Mutating a nanobody against a cyanovirin-N domain protein

The target was a cyanovirin-N domain-containing protein from Sistotremastrum: MIFNRLFLLALVNTLLSSHVMGRPCEGATIIDTQIILSPTGLAINETTWDCPKELGAPVARQVFDRDLVKRPASQCTMPRQCVCGTTCTSSCTTGTVIENDCKTLSNALIAMSGTFFTLPGQATSRTSGTCGVAFHNNFPSENVEYCWDDMGTRLLVNTDTCLTRTAQCLGPASEWSVTTFTA

The starting binder was this nanobody: QVQLVESGGGLVQAGGSLRLSCAASGSVSSIYAVGWYRQAPGKQRELVAVIVNGVITNYADSVEGRSTISSDNAKNTVYLQLSSLKPEDTAVYYCNARQIIYDGRYRVYDYWGQGTQVTVSS

Co-folded model of the target and the binder:
Amino acid sequence: MIFNRLFLLALVNTLLSSHVMGRPCEGATIIDTQIILSPTGLAINETTWDCPKELGAPVARQVFDRDLVKRPASQCTMPRQCVCGTTCTSSCTTGTVIENDCKTLSNALIAMSGTFFTLPGQATSRTSGTCGVAFHNNFPSENVEYCWDDMGTRLLVNTDTCLTRTAQCLGPASEWSVTTFTA
Amino acid sequence: QVQLVESGGGLVQAGGSLRLSCAASGSVSSIYAVGWYRQAPGKQRELVAVIVNGVITNYADSVEGRSTISSDNAKNTVYLQLSSLKPEDTAVYYCNARQIIYDGRYRVYDYWGQGTQVTVSS
Repeated sequence: MIFNRLFLLALVNTLLSSHVMGRPCEGATIIDTQIILSPTGLAINETTWDCPKELGAPVARQVFDRDLVKRPASQCTMPRQCVCGTTCTSSCTTGTVIENDCKTLSNALIAMSGTFFTLPGQATSRTSGTCGVAFHNNFPSENVEYCWDDMGTRLLVNTDTCLTRTAQCLGPASEWSVTTFTA
Repeated sequence: QVQLVESGGGLVQAGGSLRLSCAASGSVSSIYAVGWYRQAPGKQRELVAVIVNGVITNYADSVEGRSTISSDNAKNTVYLQLSSLKPEDTAVYYCNARQIIYDGRYRVYDYWGQGTQVTVSS
């Protein structure tokens, strides 16, 4: 039916636009997605991605991250695989997000006390409105544990620091990263 | 807690300059960002400039090239120098400080000053 095809094209175009702008890495494909209700009452989309290649740090203004969050990694269940409480080096990126969406998402994540694991070559993201944040595991064969509240503080600082409200924070040797992106 | 006091506003002719000051007192050691915002009548509040960790600066396009944000850590004071002032710069200017502390959980605080009026006459 012609009407059905026009509707489907409009829906596909909308999904493709969101999907392309809403990816945490180039070539990302969705493995799993679910909706989580945060302690602040925010509905958050959690997505696990296959990320075959993470882009290197952009040649942008470097955000000097003085380790704002020196803290014990007491939330970690696998301390040798855990990067909670560790530093990364931020660079502002090009993105289009509404500032309040990122502030609301950051507050919700900061209120969460749990951890998650990301498999090698994968990313775990949280999104709400226009704002997304993703943890990327670039280790070749190690699962990596990260903390939701650390993800939230990285999102908040990046939102405050970058005029685009988006940034990529690279761990040592780029073995992991926290990236803000347009959802 | 943190208190912020703005000063340095006033009436100035177009083409003139002002330096705004934001003095912070209280538990200031974990402030990571200080920003200047402005609000003109009938408009939403907008970011003018921000300084992060006392060194990293960003400016709104509307003031890029005619403003400088800086800090004096010995005085716990952040300055906004505005030059080549235009009537469209007329607004109340607010200082904002953001603080993250950890005491078994993260605590995030936002502090605002009372505002200082800047009026640019033609």

The site combined helical target residues, including K103, I110 and a stretch from D149 to T161, with loop residues between F64 and P72 and at L163. Numbering runs sequentially along each chain, not by an antibody scheme. Every structure and binding change here was computed, and none was checked by measurement. Each step mutated the parent, meaning the best design up to that point.

With Y59F in place, the binder was predicted to bind about as well as before, and the parent stayed. This CDR2 position only grazed the target's L163 with either side chain, so the tyrosine's hydroxyl apparently contributed little.

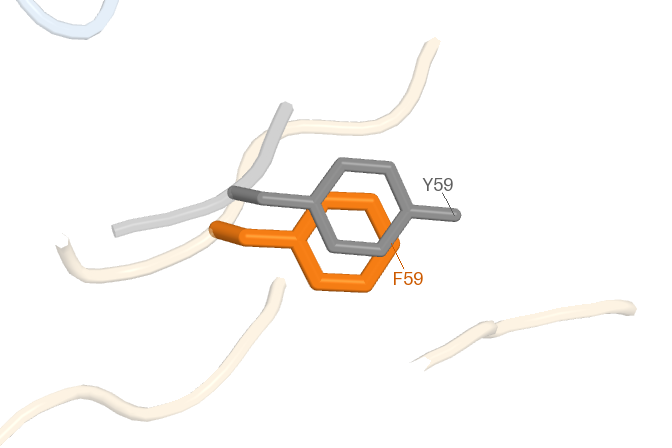
Y59F, with no target residue near enough to draw; close-ups show old side chains in gray, new ones in orange and target residues in blue. Only one of the repeated predictions is pictured each time, with dashes for its possible hydrogen bonds; the discussion ignores those that don't recur across predictions.

Y59F/Y102S sharply reduced predicted binding. In CDR3, Y102 had rested against the target's R71, and the variant could not be placed with confidence. Since Y59F alone was neutral, the serine was the likely cause: an aromatic ring can lie along an arginine in a way that a small side chain cannot.

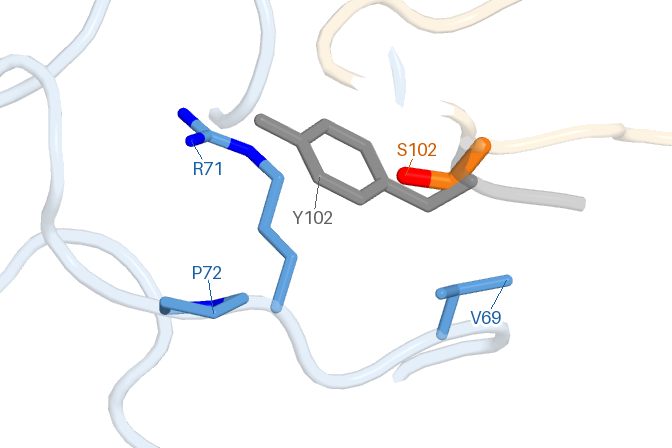
Y102S beside target V69, R71 and P72.

The computed effect of Y59L/Y106R was unfavorable. Y106, also in CDR3, had packed against target V69, R71, D149, D150 and T153, hydrogen bonding to R71 and D150. Arginine might suit the aspartates but could repel R71. No reliable pose emerged to test that idea, and the leucine may have contributed.

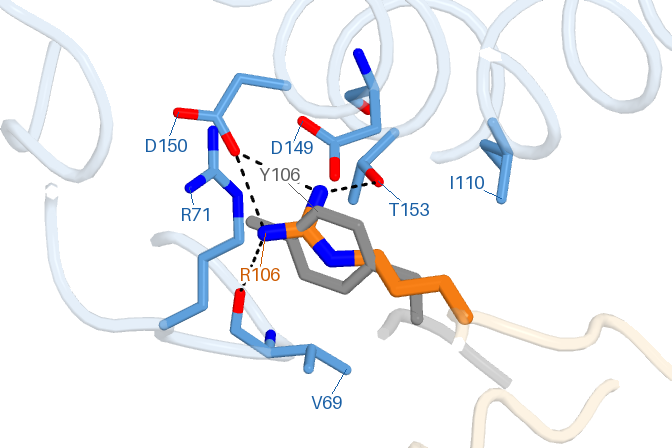
Y106R among target V69, R71, I110, D149, D150 and T153.

Y32M made the modelled hold much looser and left the pose uncertain. In CDR1, Y32 had touched target L68, V157 and D160 and hydrogen bonded to D160. Methionine is hydrophobic enough for the first two, but it lacks the ring and the hydroxyl, and either loss could have mattered.

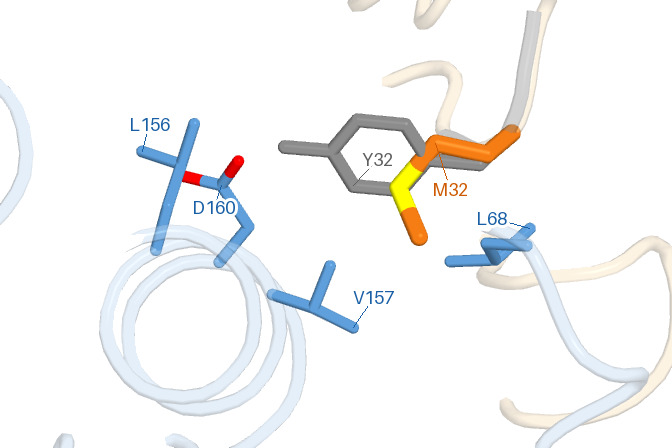
Y32M laid onto the parent's pose, near target L68, L156, V157 and D160.

Versus the parent, R98Y was predicted to be by far the weaker binder, with no dependable pose. R98 in CDR3 had formed a salt bridge with target D160 while sitting close to the positive K103. Losing the bridge seemingly cost more than any relief from that repulsion.

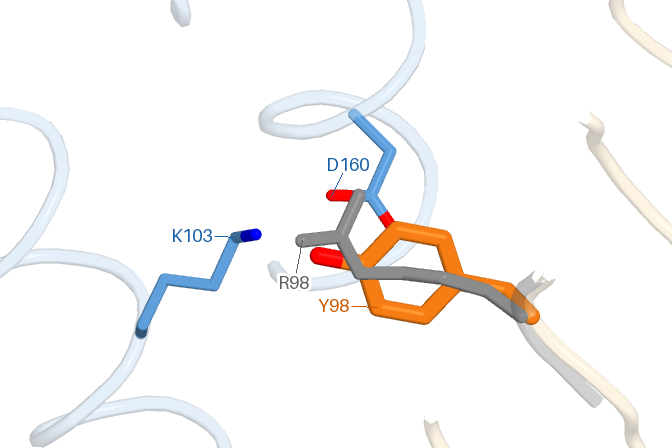
R98Y laid onto the parent's pose, with target K103 and D160.

With V108F, the binder was expected to bind far worse. This CDR3 valine had nestled against I110 and L156 on the target's helical surface. Phenylalanine is also hydrophobic, so its bulk was the likelier problem, though the model was too uncertain to show a clash.

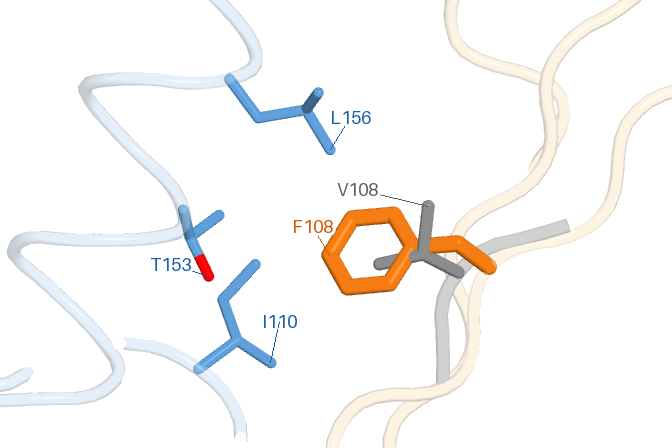
V108F near target I110, T153 and L156.

V52T/R98Y cut predicted binding steeply and produced no trustworthy complex. V52 in CDR2 had packed on target T161, and threonine offered a similar shape with more polarity. Removing R98, the partner of D160, had already been very costly alone, so this step said little about the threonine.

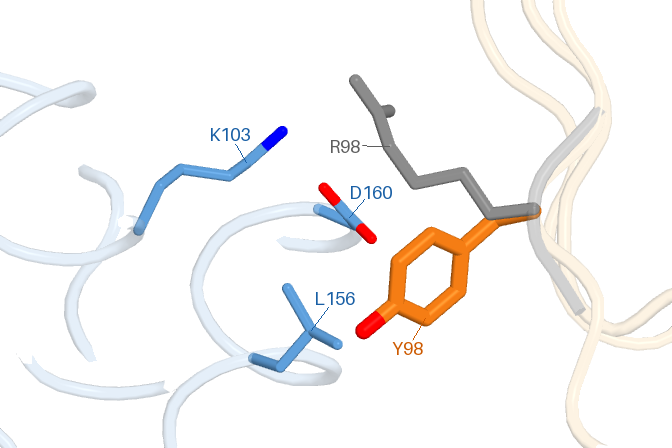
R98Y from the double mutant, laid onto the parent's pose near target K103, L156 and D160.

For V52Y/Y106S, the computed effect was strongly unfavorable, and the binding mode was unresolved. A large ring replaced the valine against target T161, while serine gave up the ring that had spanned R71 and D150. Crowding at one position and a gap at the other were both plausible.

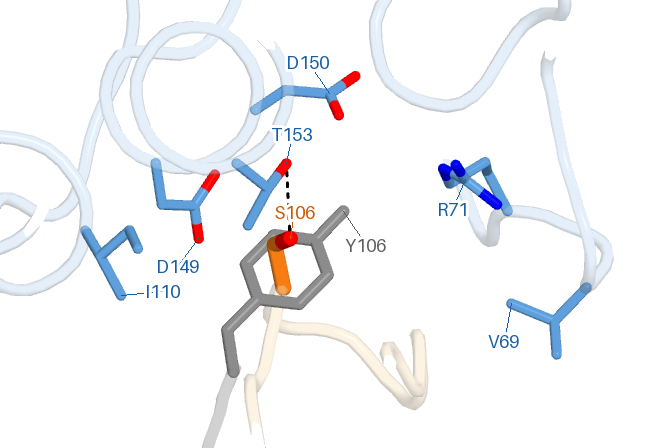
Y106S among target V69, R71, I110, D149, D150 and T153.

I56D/Y106W loosened the predicted hold. I56 in CDR2 had leaned on target V63 and F64, unpromising neighbors for a charge. Tryptophan kept position 106 aromatic but could not reproduce tyrosine's hydrogen bonding geometry. The variant had no convincing pose, and neither mutation could be singled out.

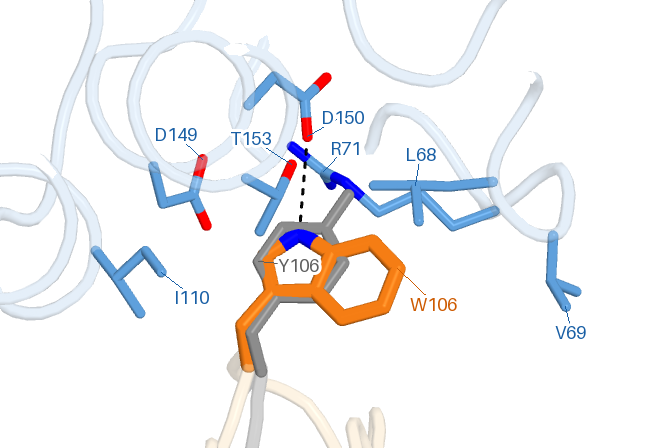
Y106W among target L68, V69, R71, I110, D149, D150 and T153.

Y59A/Y102N was probably a weaker binder than the parent, judging by the prediction, which settled on no clear pose. Both tyrosine rings were gone, one from beside target L163 and one from R71. The second loss echoed the serine result, although the alanine was never tested alone.

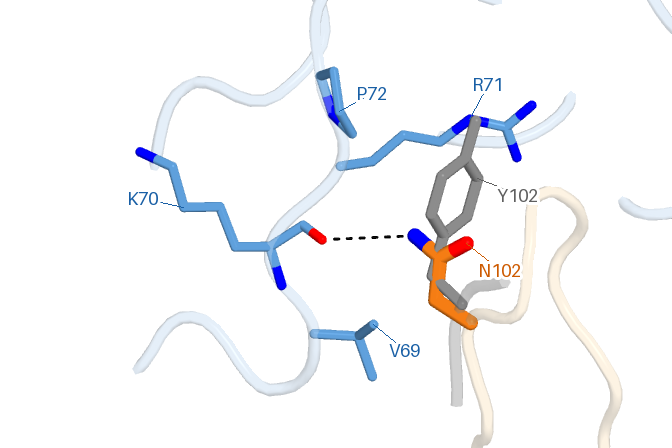
Y102N beside target V69, K70, R71 and P72.

Carrying Y106I/V108L, the binder was modelled as binding much worse and could not be positioned reliably. Isoleucine removed the hydroxyl that had served target R71 and D150, and leucine added bulk against I110 and L156. Either could have spoiled the fit of CDR3.

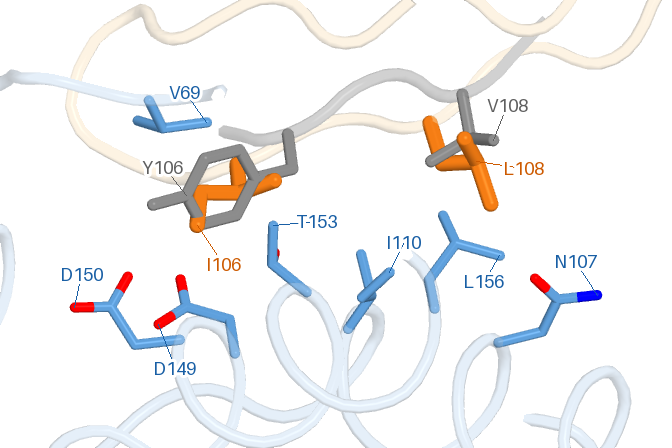
Y106I/V108L near target V69, N107, I110, D149, D150, T153 and L156.

A33R greatly improved predicted binding and became the new parent. The CDR1 alanine had made no consistent contact, whereas arginine reached target D160, packed against it and formed a salt bridge. The gain likely came from giving this aspartate another positive partner at a previously idle position.

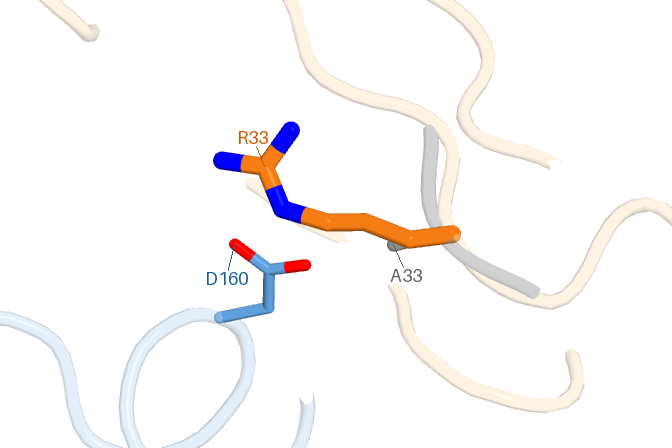
A33R with target D160.

On that new parent, the computed effect of R98K/I100Y was heavily unfavorable, with no credible pose. Lysine kept the charge facing target D160 but lost arginine's broad hydrogen bonding group. I100 in CDR3 had lightly brushed L68, V69, L156 and V157, where tyrosine may have been too large. The two effects could not be separated.

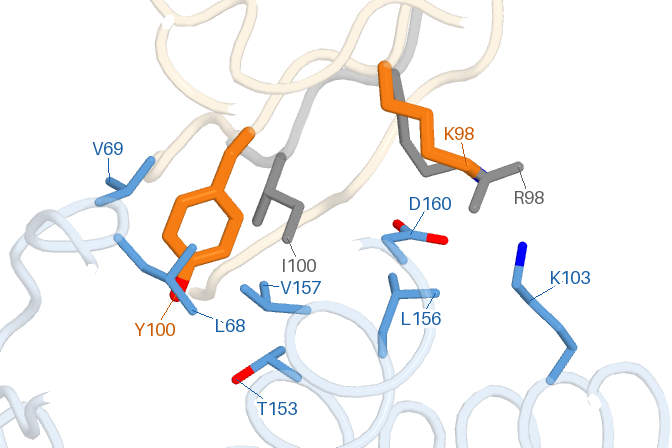
R98K/I100Y laid onto the parent's pose, among target L68, V69, K103, T153, L156, V157 and D160.

N58F left the predicted grip far looser and the placement doubtful. In the parent, this CDR2 asparagine packed on target L163 and hydrogen bonded to R165 and the backbone of T161. Phenylalanine could make neither bond, which may explain the loss.

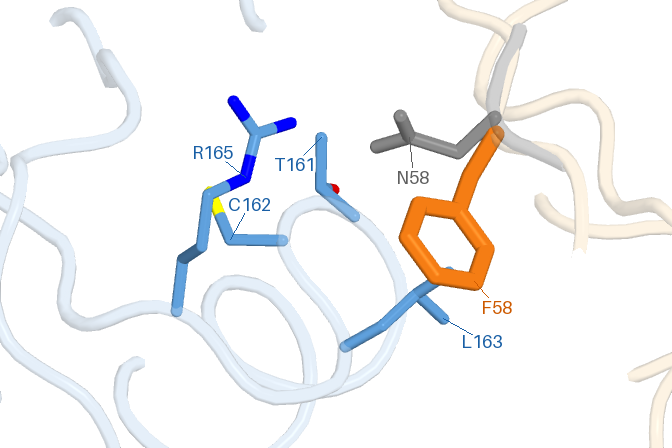
N58F laid onto the parent's pose, near target T161, C162, L163 and R165.

Compared with the parent, V52Q was expected to be a much weaker binder, and its pose was not reliable. A longer, polar side chain replaced the valine against target T161. This suggested a spot suited to something compact and nonpolar, consistent with the earlier pairs that changed it.

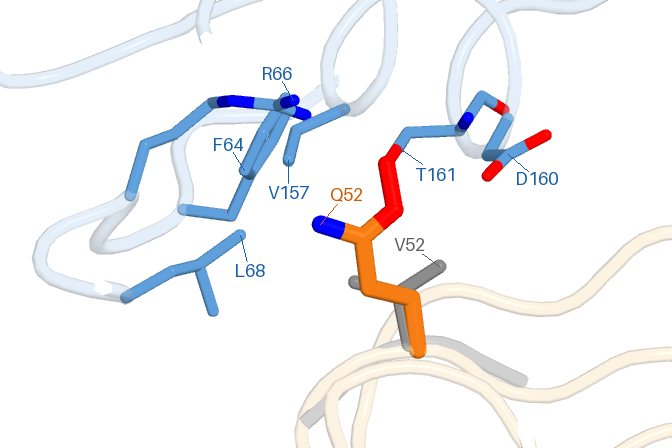
V52Q among target F64, R66, L68, V157, D160 and T161.

With N53H/Y102G, the binder was predicted to bind worse. Histidine in CDR2 still packed on target R66 but lost the asparagine's hydrogen bond to it. Y102 had covered V69, R71 and P72, while glycine only skimmed K70, R71 and P72. Elsewhere, the binder's Y106 lost its bond to D150, I100 gained packing on T153, and R105 bonded to the backbone of I110 and M112. CDR3 seemed to have shifted, without making up for the losses.

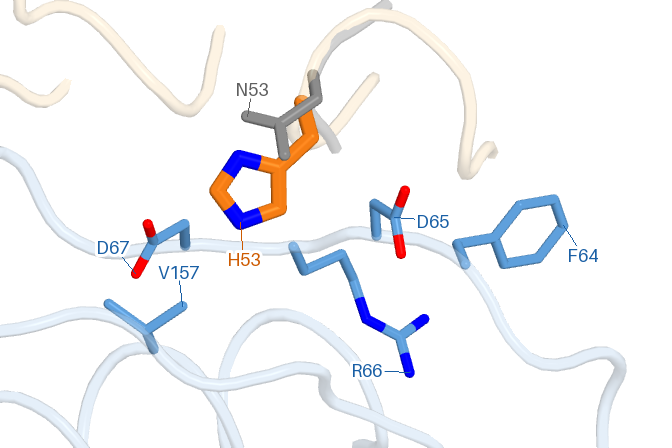
N53H near target F64, D65, R66, D67 and V157.

N53L/I56N improved predicted binding and was carried forward. Leucine lost the hydrogen bond to target R66 and hardly met that residue. N56 traded packing on F64 for a hydrogen bond to the backbone of T161, while the binder's V55 took over against F64 and its L47 lost packing on L163. The rearranged CDR2 may have fitted better, but neither mutation could be credited alone.

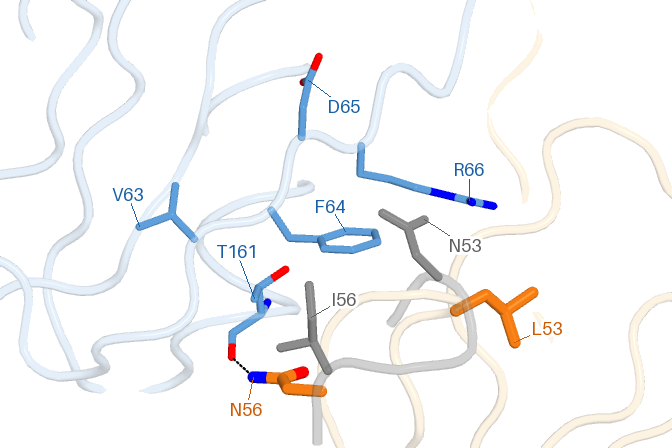
N53L/I56N near target V63, F64, D65, R66 and T161.

The best design overall was A33R/N53L/I56N, with a confidently modelled interface and much stronger predicted binding than the start: QVQLVESGGGLVQAGGSLRLSCAASGSVSSIYRVGWYRQAPGKQRELVAVIVLGVNTNYADSVEGRSTISSDNAKNTVYLQLSSLKPEDTAVYYCNARQIIYDGRYRVYDYWGQGTQVTVSS

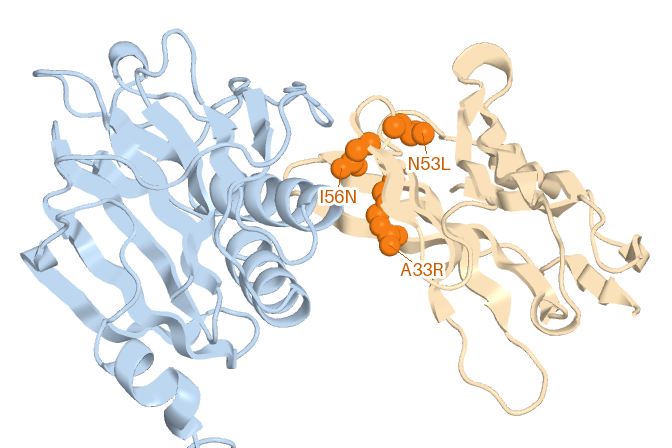
The final complex, with the target pale blue, the binder pale orange and side chains that differ from the start as orange spheres.

The predictions favor a binder that surrounds the target's D160, with tyrosine at 32 for a hydrogen bond, arginine at 98 for a salt bridge and another arginine at 33. In the final model, R33 still packed on D160, though its own salt bridge was no longer evident. In CDR3, they favor tyrosine at 102 against R71 and P72, tyrosine at 106 between R71 and D150, and a small valine at 108 against L156. The evidence for Y106 came only from paired mutations.

In CDR2, the models favor a compact valine at 52, asparagine at 58 beside L163, and L53 together with N56, with V55 covering F64 and N56 bonding to the T161 backbone. They argue against bulky rings at 58 or 108, a long polar side chain at 52, shrinking the tyrosine at 102, and giving up the bonds that Y32 and R98 make to D160.